User: The target is a Photorhabdus protein containing a CDI immunity domain, and the binder is an antibody Fv.

Target sequence: MNKEQISWLMTTKDYLYQDHGRDLYDVIYATLSEDKMSYKLFLKMASEGHGFSPSEGFSYALDQDWDIPEEFNEVTFFLGEYESLSISPNHFVQLMQYITDAYIQAYPNDKASVELYMEQLRERYP

Starting binder: VH: EVKLQESGPSLVKPSQTLSLTCSVTGDPIRKGIWSWIRQFPGNRLEYMGFVYLRGRTYYNPSLKSRISITRDTSKNQYYLDLNSVTTEDTAVYYCANGGGEYWGQGTTVTVSS VL: DIELTQSPATLSVTPGNSVSISCRASQSLLFFSGIDMLFWYQQKSHESPRLLIKYATELLSGIPSRFSGSGSGTDFTLSINSVETEDLAVYFCQQSLDWDTTFGGGTKLEIK

Folding the sequences together gives this model.
Amino acid sequence: MNKEQISWLMTTKDYLYQDHGRDLYDVIYATLSEDKMSYKLFLKMASEGHGFSPSEGFSYALDQDWDIPEEFNEVTFFLGEYESLSISPNHFVQLMQYITDAYIQAYPNDKASVELYMEQLRERYP
Amino acid sequence: EVKLQESGPSLVKPSQTLSLTCSVTGDPIRKGIWSWIRQFPGNRLEYMGFVYLRGRTYYNPSLKSRISITRDTSKNQYYLDLNSVTTEDTAVYYCANGGGEYWGQGTTVTVSS
Amino acid sequence: DIELTQSPATLSVTPGNSVSISCRASQSLLFFSGIDMLFWYQQKSHESPRLLIKYATELLSGIPSRFSGSGSGTDFTLSINSVETEDLAVYFCQQSLDWDTTFGGGTKLEIK
């Protein structure tokens, strides 16, 4: 996907970088810019509790990635062999809503499906 | 408060498998990243690999055909197996957490007939 | 692999003077978020390595403030202000970009 097709995501960068969303923005950017999956599929996976690894040495984990999902209490980002940034699940949902709002402005025909996934995500991480 | 301790044989014959255990206290190994590093005579350090969530692993490409890192979360231990060793595998072997904040004391393994 | 070149290989210093140790990477260690994936370790004789600095500049809790890290991209420096006799050690840089983890060759600090 070229930079024109992800320009909607780039509008969210300053907000996410200022609100502890730097690693989340970078994971999504790497995922979309390298054509690993669509934003809609990324959000669907998140609503089901699955993180993603867009490249070797860069990933994030949600509850289904933990050995014991019931112990899940933080969204963890991995850079190389190190844990980088952790944010609360509630804050992750807030950031994902912000990103999804930008997505809807660029792709209004997807509004119903991404709003459903956001509702599922909010129910998963209240 | 996290403590790591290597254990295993100090002498291994060429062509055999080197097997080491890292025992961890203070944190559960089902969380985080858990690594093996070795140091050759002459001080050169080599990163060998790690195990993390759900038993996923990364291996140094130079070792990928011979190395296995596994874990037992009920014992809070993780393991190194290095197959088909030669005298060039003689080193001090360390276990460490992924952040490198906690290291074991190291165990010297000599490969000799 | 990303090569790390440390210089000098050996450094001799009088206690109370300051030193700098260089680490040069064969490619940039800067990750998306502006984090340099460069780490500094101290290893005293017969001991395991001890992490001093992560992400090029972040001093770990419990490490004396006379240690500091600087640099970005490919050129990094570990500085020790007012060296003490307990600082006798070998110092290693390590990079961990994209799980391609390598170490520098080390710099031996000797106290005169």
């Amino acid at each position: 996907m070229n930079k024109e097709q992800i320009s909607w995501l780039m509008t969210t960068k300053d907000y996410l970088y200022q609100d502890h969303g730097r690693d989340l923005y970078d994971v999504i950017y790497a995922t979309l810019s390298e054509d690993k999956m669509s934003y809609k599929l990324f959000l669907k996976m998140a609503s089901e509790g699955h993180g993603f690894s867009p490249s070797e040495g860069f990933s994030y984990a949600l509850d289904q990635d933990w050995d014991i999902p019931e112990e899940f209490n933080e969204v963890t980002f991995f850079l190389g062999e190190y844990e980088s940034l952790s944010i609360s699940p509630n804050h992750f949902v807030q950031l994902m809503q912000y990103i999804t709002d930008a997505y809807i402005q660029a792709y209004p025909n997807d509004k119903a499906s991404v709003e459903l996934y956001m509702e599922q995500l909010r129910e998963r991480y209240p | 408060e996290v403590k790591l301790q290597e254990s295993g044989p100090s002498l291994v014959k060429p062509s055999q498998t080197l097997s080491l255990t890292c025992s961890v206290t203070g944190d559960p190994i089902r969380k985080g990243i858990w690594s093996w590093i070795r140091q050759f005579p002459g001080n050169r350090l080599e990163y060998m690999g790690f195990v993390y969530l759900r038993g996923r692993t990364y291996y140094n490409p130079s070792l990928k055909s011979r190395i296995s890192i596994t874990r037992d979360t009920s014992k809070n231990q993780y393991y190194l197996d290095l197959n088909s060793v030669t005298t060039e595998d003689t080193a001090v072997y360390y276990c460490a957490n992924g952040g490198g904040e906690y290291w074991g004391q190291g165990t010297t393994v000599t490969v000799s007939s | 692999d990303i090569e790390l070149t440390q210089s000098p290989a050996t450094l001799s210093v009088t206690p109370g003077n300051s030193v700098s140790i260089s680490c040069r990477a064969s490619q940039s260690l800067l990750f998306f978020s502006g984090i340099d994936m460069l780490f500094w370790y101290q290893q005293k004789s017969h001991e395991s390595p001890r992490l001093l600095i992560k992400y090029a500049t972040e001093l770990l809790s419990g490490i004396p403030s006379r240690f500091s890290g600087s640099g970005s991209g490919t050129d990094f420096t570990l500085s020790i202000n007012s060296v003490e006799t307990e600082d006798l050690a070998v110092y290693f840089c390590q990079q961990s970009l994209d799980w391609d983890t390598t170490f520098g060759g080390g710099t031996k600090l000797e106290i005169k």

What is the site like?

Advisor: It is an acidic surface of helices, strands and loops, where target D67, E81 and E83 lie among aromatic F58, W66, F78 and Y82. Numbering runs sequentially along each chain, without an antibody scheme. All structures and binding effects here are computed, not measured. Each variant is compared with the reference, the best design so far.

User: Heavy-chain G32 grazes target E83, and light-chain S33 rests against target D26. Is a variant with heavy-chain G32T and light-chain S33G worth pursuing?

Advisor: No, it is predicted to bind worse. The threonine hydrogen-bonds to target E83, and the new glycine's backbone to target D26. These contacts don't explain the drop, and neither edit can be blamed alone.

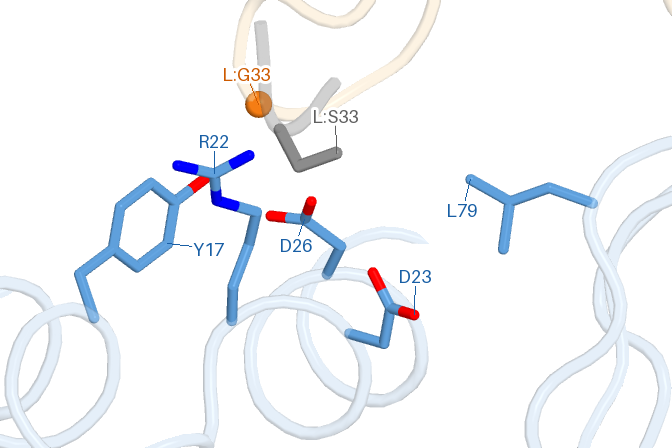
Light-chain S33G near target R22 and D26, with the old side chain gray, the new one orange and target residues blue. Here and below, any dashes link polar atoms that lie close in one sampled model; the text counts only contacts that most of the models share.

User: Heavy-chain G98, in CDR-H3, brushes target E81 and Y82. Is G98L predicted to bind more weakly or more strongly than the reference?

Advisor: Much more weakly, by the predictions, and the complex has no reliable modelled arrangement. The loop as it stands may struggle to place a bulky side chain.

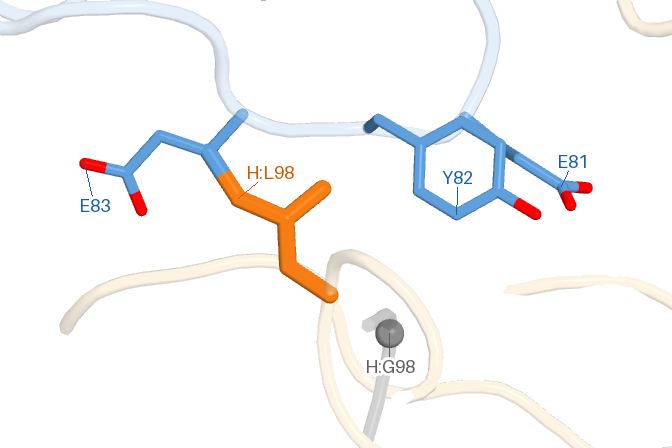
Heavy-chain G98L near target E81, Y82 and E83.

User: Heavy-chain G99 also has only slight contact with target E81 and Y82. Is G99S expected to lose affinity?

Advisor: Yes, much predicted affinity is lost. The binder shifts, and the serine just skims target Y82 and E83. Light-chain Q94 and S96 lose their hold on target Y82, which may account for the cost.

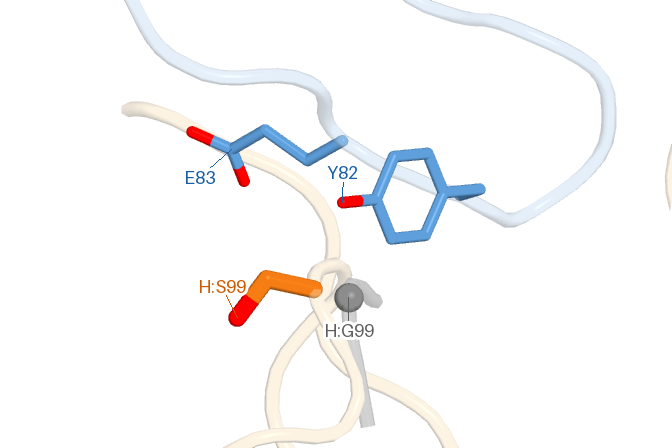
Heavy-chain G99S near target Y82 and E83, with the old binder overlaid on the new pose.

User: Heavy-chain R54 lies against target D65 and has a backbone hydrogen bond to target D67. Say whether R54K raises predicted binding.

Advisor: It doesn't; predicted binding is about flat. Lysine keeps both contacts, touches target W66 and hydrogen-bonds to the backbone of target Q64. Either long, positive side chain seems to suit this acidic patch.

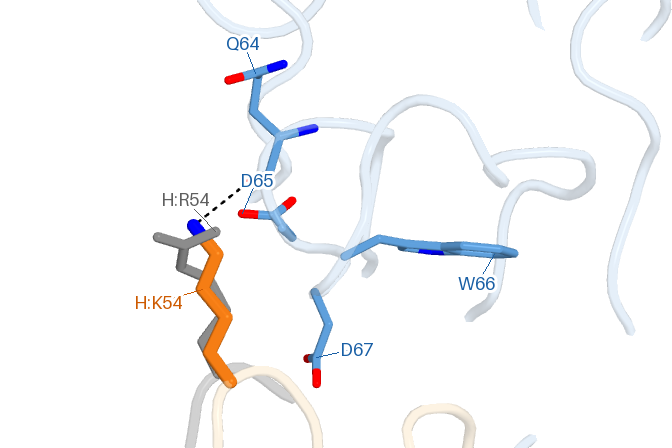
Heavy-chain R54K near target Q64, D65, W66 and D67.

User: Heavy-chain G32 grazes target E83, while light-chain F32 covers target D26, A30 and F58. Does heavy-chain G32I with light-chain F32V improve computed affinity?

Advisor: No, predicted affinity drops sharply. The isoleucine meets target F78 and makes a backbone hydrogen bond to target E83, but the valine finds no lasting contact. Heavy-chain L53 gains target D65, while heavy-chain R30 and K31 lose target D67, E71 and W66. Removing the ring and crowding the heavy-chain loop could both contribute.

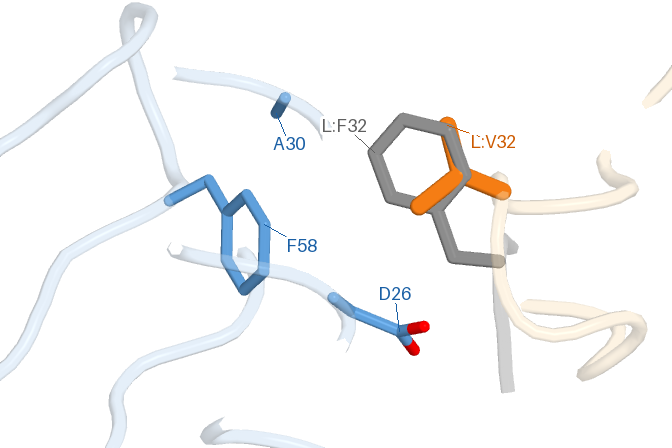
Light-chain F32V near target D26, A30 and F58.

User: Heavy-chain L53 sits against target F78. Is L53G worth pursuing?

Advisor: No, it is predicted to bind far worse, and its placement is uncertain. Glycine probably removes useful hydrophobic cover from that target ring and loosens CDR-H2.

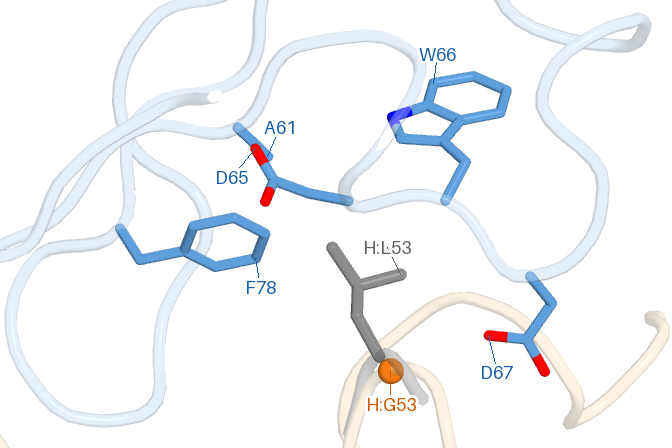
Heavy-chain L53G near target W66 and F78, with the variant overlaid on the earlier pose.

User: Heavy-chain G98 and G99 both brush target E81 and Y82. With G98L and G99S together, is predicted binding weaker or stronger?

Advisor: It is predicted to be stronger, so this becomes the reference. The leucine packs against target Y82, and the serine lies against target E83 and hydrogen-bonds to its backbone. Light-chain T101 also gains contact with target E81. Each edit alone is strongly unfavorable, so the pair may support a loop shape that neither can hold singly.

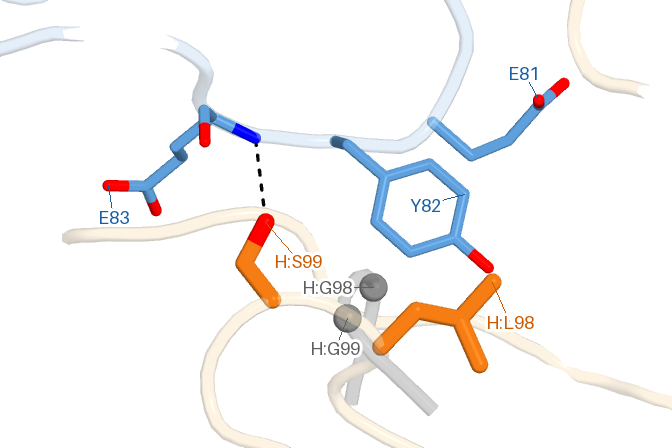
Heavy-chain G98L and G99S near target E81, Y82 and E83.

User: In this reference, heavy-chain K31 lies against target W66, and light-chain S33 against target R22. Does heavy-chain K31I with light-chain S33R lose modelled affinity?

Advisor: Yes, the predicted loss is large. The isoleucine hardly reaches target W66, and the arginine has no stable partner. Heavy-chain L53 loses target F78, and light-chain T101 loses target E81. Giving up lysine's reach and charge could hurt, as could putting arginine beside positive target R22; the effects can't be separated.

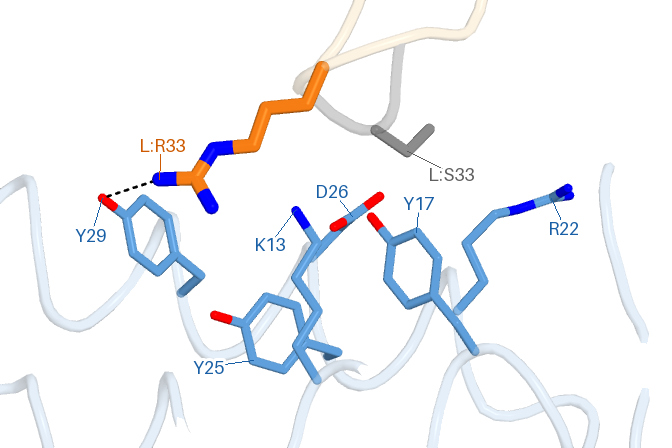
Light-chain S33R near target Y17, R22 and D26.

User: Light-chain S33 touches target R22, and light-chain W99 touches target E56. Say whether S33H with W99Y is expected to raise binding.

Advisor: It isn't; predicted binding is roughly level. The histidine meets target Y17 and hydrogen-bonds to target D26, while the tyrosine spreads over target E56, G57, G80 and E81. Light-chain T101 loses its packing against target E81. Gains and losses may cancel, and the reference stays.

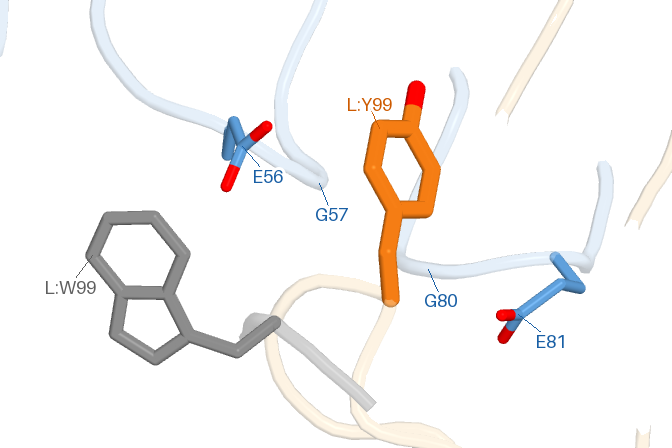
Light-chain W99Y near target E56, G57, G80 and E81, with the old binder overlaid on the new pose.

User: Light-chain T101 touches target E81 and hydrogen-bonds to it. Does T101K improve computed affinity?

Advisor: No, predicted affinity falls steeply, with no dependable binding geometry. Opposite charges look attractive, but several binder residues already surround target E81, and lysine may be too long to fit.

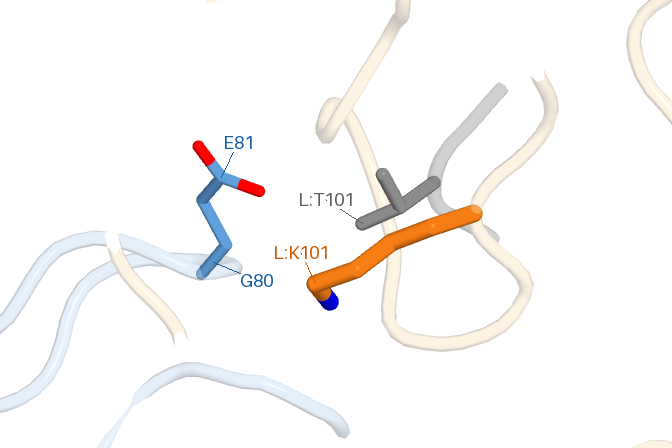
Light-chain T101K near target G80 and E81.

User: Light-chain S33 contacts target R22, and light-chain T101 bonds to target E81. Is S33L with T101Y worth pursuing?

Advisor: No, it is expected to bind far worse, and its position on the target is unresolved. Tyrosine may overcrowd target E81, as suspected for lysine, though the leucine could share the blame.

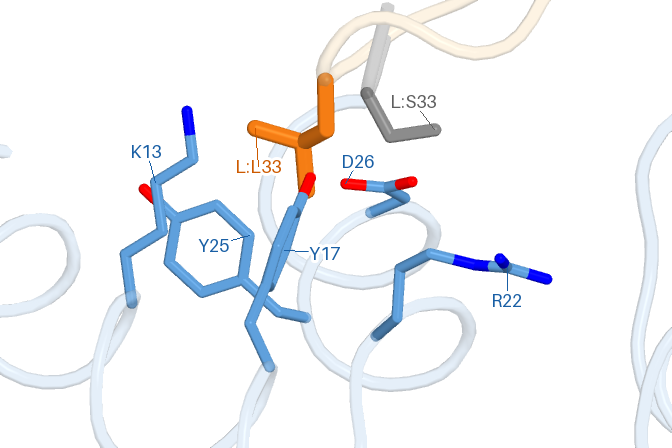
Light-chain S33L near target Y17, R22 and D26, with the variant overlaid on the earlier pose.

User: Light-chain Q94 hydrogen-bonds to target Y82. Is Q94F expected to bind more weakly or more strongly than the reference?

Advisor: Probably neither; the predictions are roughly equal. Phenylalanine packs against target Y82, and light-chain T101 loses its hydrogen bond to target E81. Ring contact apparently makes up for the missing polar bonds, without improving on the reference.

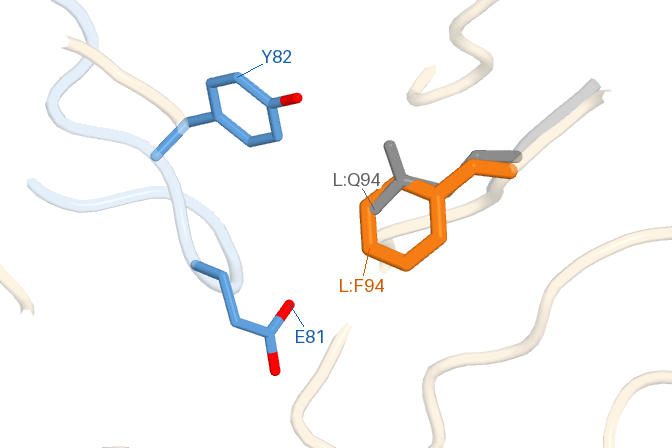
Light-chain Q94F near target E81 and Y82.

User: Light-chain F32 covers target D26, A30 and F58. Is F32Y predicted to lose affinity?

Advisor: No, it gains predicted affinity and becomes the reference, keeping heavy-chain G98L and G99S. Tyrosine retains all that packing and adds a hydrogen bond to target E34. The added hydroxyl likely explains the gain, even though light-chain T101 loses its hydrogen bond to target E81.

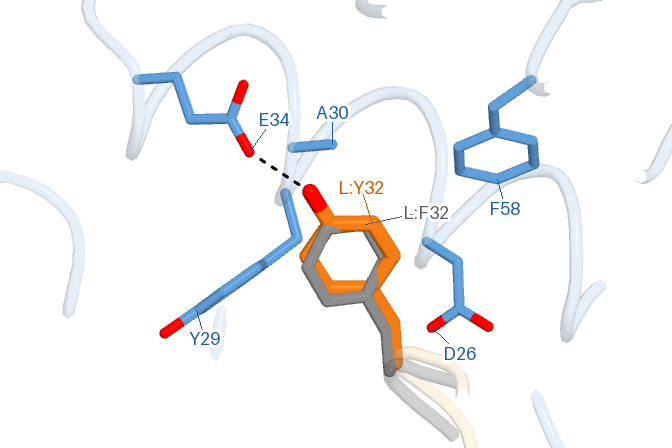
Light-chain F32Y near target D26, A30, E34 and F58.

User: Heavy-chain R54 now touches target D65 and W66, with its backbone bond to target D67, and light-chain T101 rests on target E81. Say whether heavy-chain R54K with light-chain T101S raises modelled binding.

Advisor: It doesn't; predicted binding barely moves. Lysine keeps target D65 and D67 but trades target W66 for a bond to target Q64's backbone. The serine makes a backbone hydrogen bond to target E81. Heavy-chain R30 gains target I68, while heavy-chain S99 loses target Y82. Both edits roughly preserve size and chemistry, which may explain the tolerance.

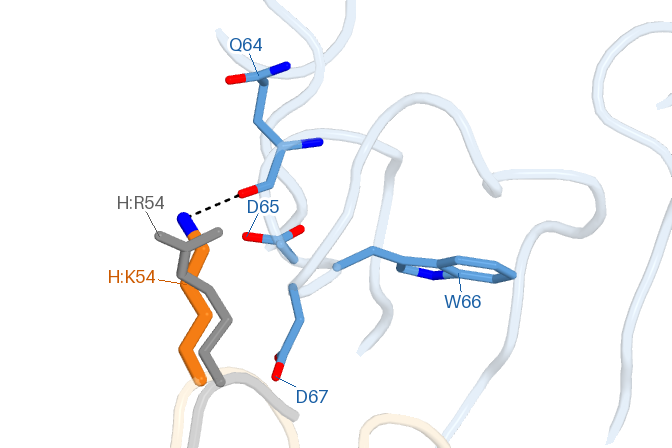
Heavy-chain R54K near target Q64, D65, W66 and D67.

User: Heavy-chain R54 has those same contacts with target D65, W66 and D67. Does R54K alone improve this reference's computed affinity?

Advisor: No, predicted affinity is steady. Lysine keeps those contacts and again bonds to target Q64's backbone, while heavy-chain R30 gains target I68. Arginine and lysine appear interchangeable here, so the reference stays.

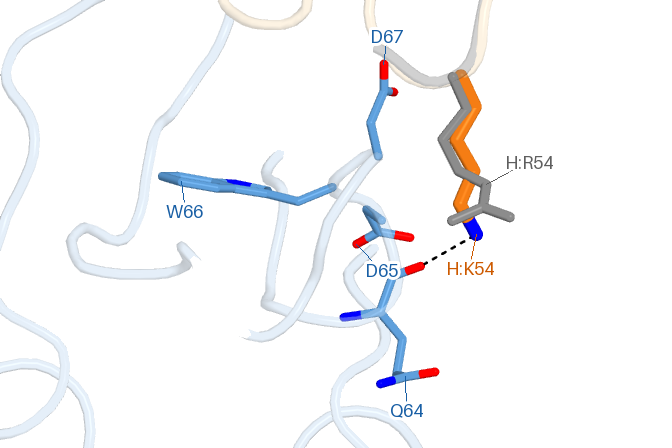
Heavy-chain R54K beside target Q64, D65, W66 and D67.

User: Which design is best overall?

Advisor: The one carrying heavy-chain G98L and G99S with light-chain F32Y. It is predicted to bind far better than the start, and its interface is modelled with confidence.

Final binder: VH: EVKLQESGPSLVKPSQTLSLTCSVTGDPIRKGIWSWIRQFPGNRLEYMGFVYLRGRTYYNPSLKSRISITRDTSKNQYYLDLNSVTTEDTAVYYCANLSGEYWGQGTTVTVSS VL: DIELTQSPATLSVTPGNSVSISCRASQSLLFYSGIDMLFWYQQKSHESPRLLIKYATELLSGIPSRFSGSGSGTDFTLSINSVETEDLAVYFCQQSLDWDTTFGGGTKLEIK

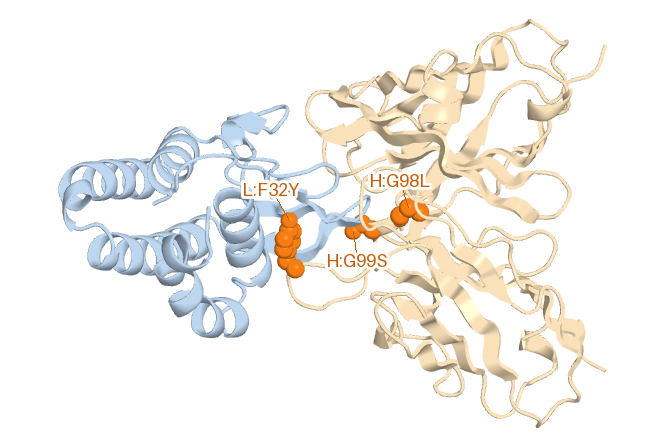
The whole final complex, with the target pale blue, the binder pale orange and side chains that differ from the start as orange spheres.

User: What does this target want from a binder?

Advisor: The predictions favor close packing and hydrogen bonds around target E81, Y82 and E83. Heavy-chain L98 and S99 supply these as a pair, alongside heavy-chain I33, Y47 and F50 and light-chain F39, Y41 and S96. Light-chain position 94 accepts glutamine or phenylalanine, while light-chain position 101 seems to need something small and polar.

They also favor cover for the target's rings: heavy-chain L53 on target F78, and light-chain F31 and Y32 on target F58, with that tyrosine reaching target E34. An aromatic at light-chain position 99 lies over target E56, G57 and G80. Positive side chains suit the acidic edge, where heavy-chain R30, K31 and R71 pair with target E71, E74 and D67, respectively, and heavy-chain position 54 takes arginine or lysine.

The predictions argue against making either CDR-H3 edit alone, stripping heavy-chain L53 to glycine, or putting a large residue at light-chain position 101. Enlarging heavy-chain G32, shrinking the ring at light-chain position 32, replacing heavy-chain K31, and placing glycine, arginine or leucine at light-chain position 33 also look risky, though that evidence comes only from combined edits.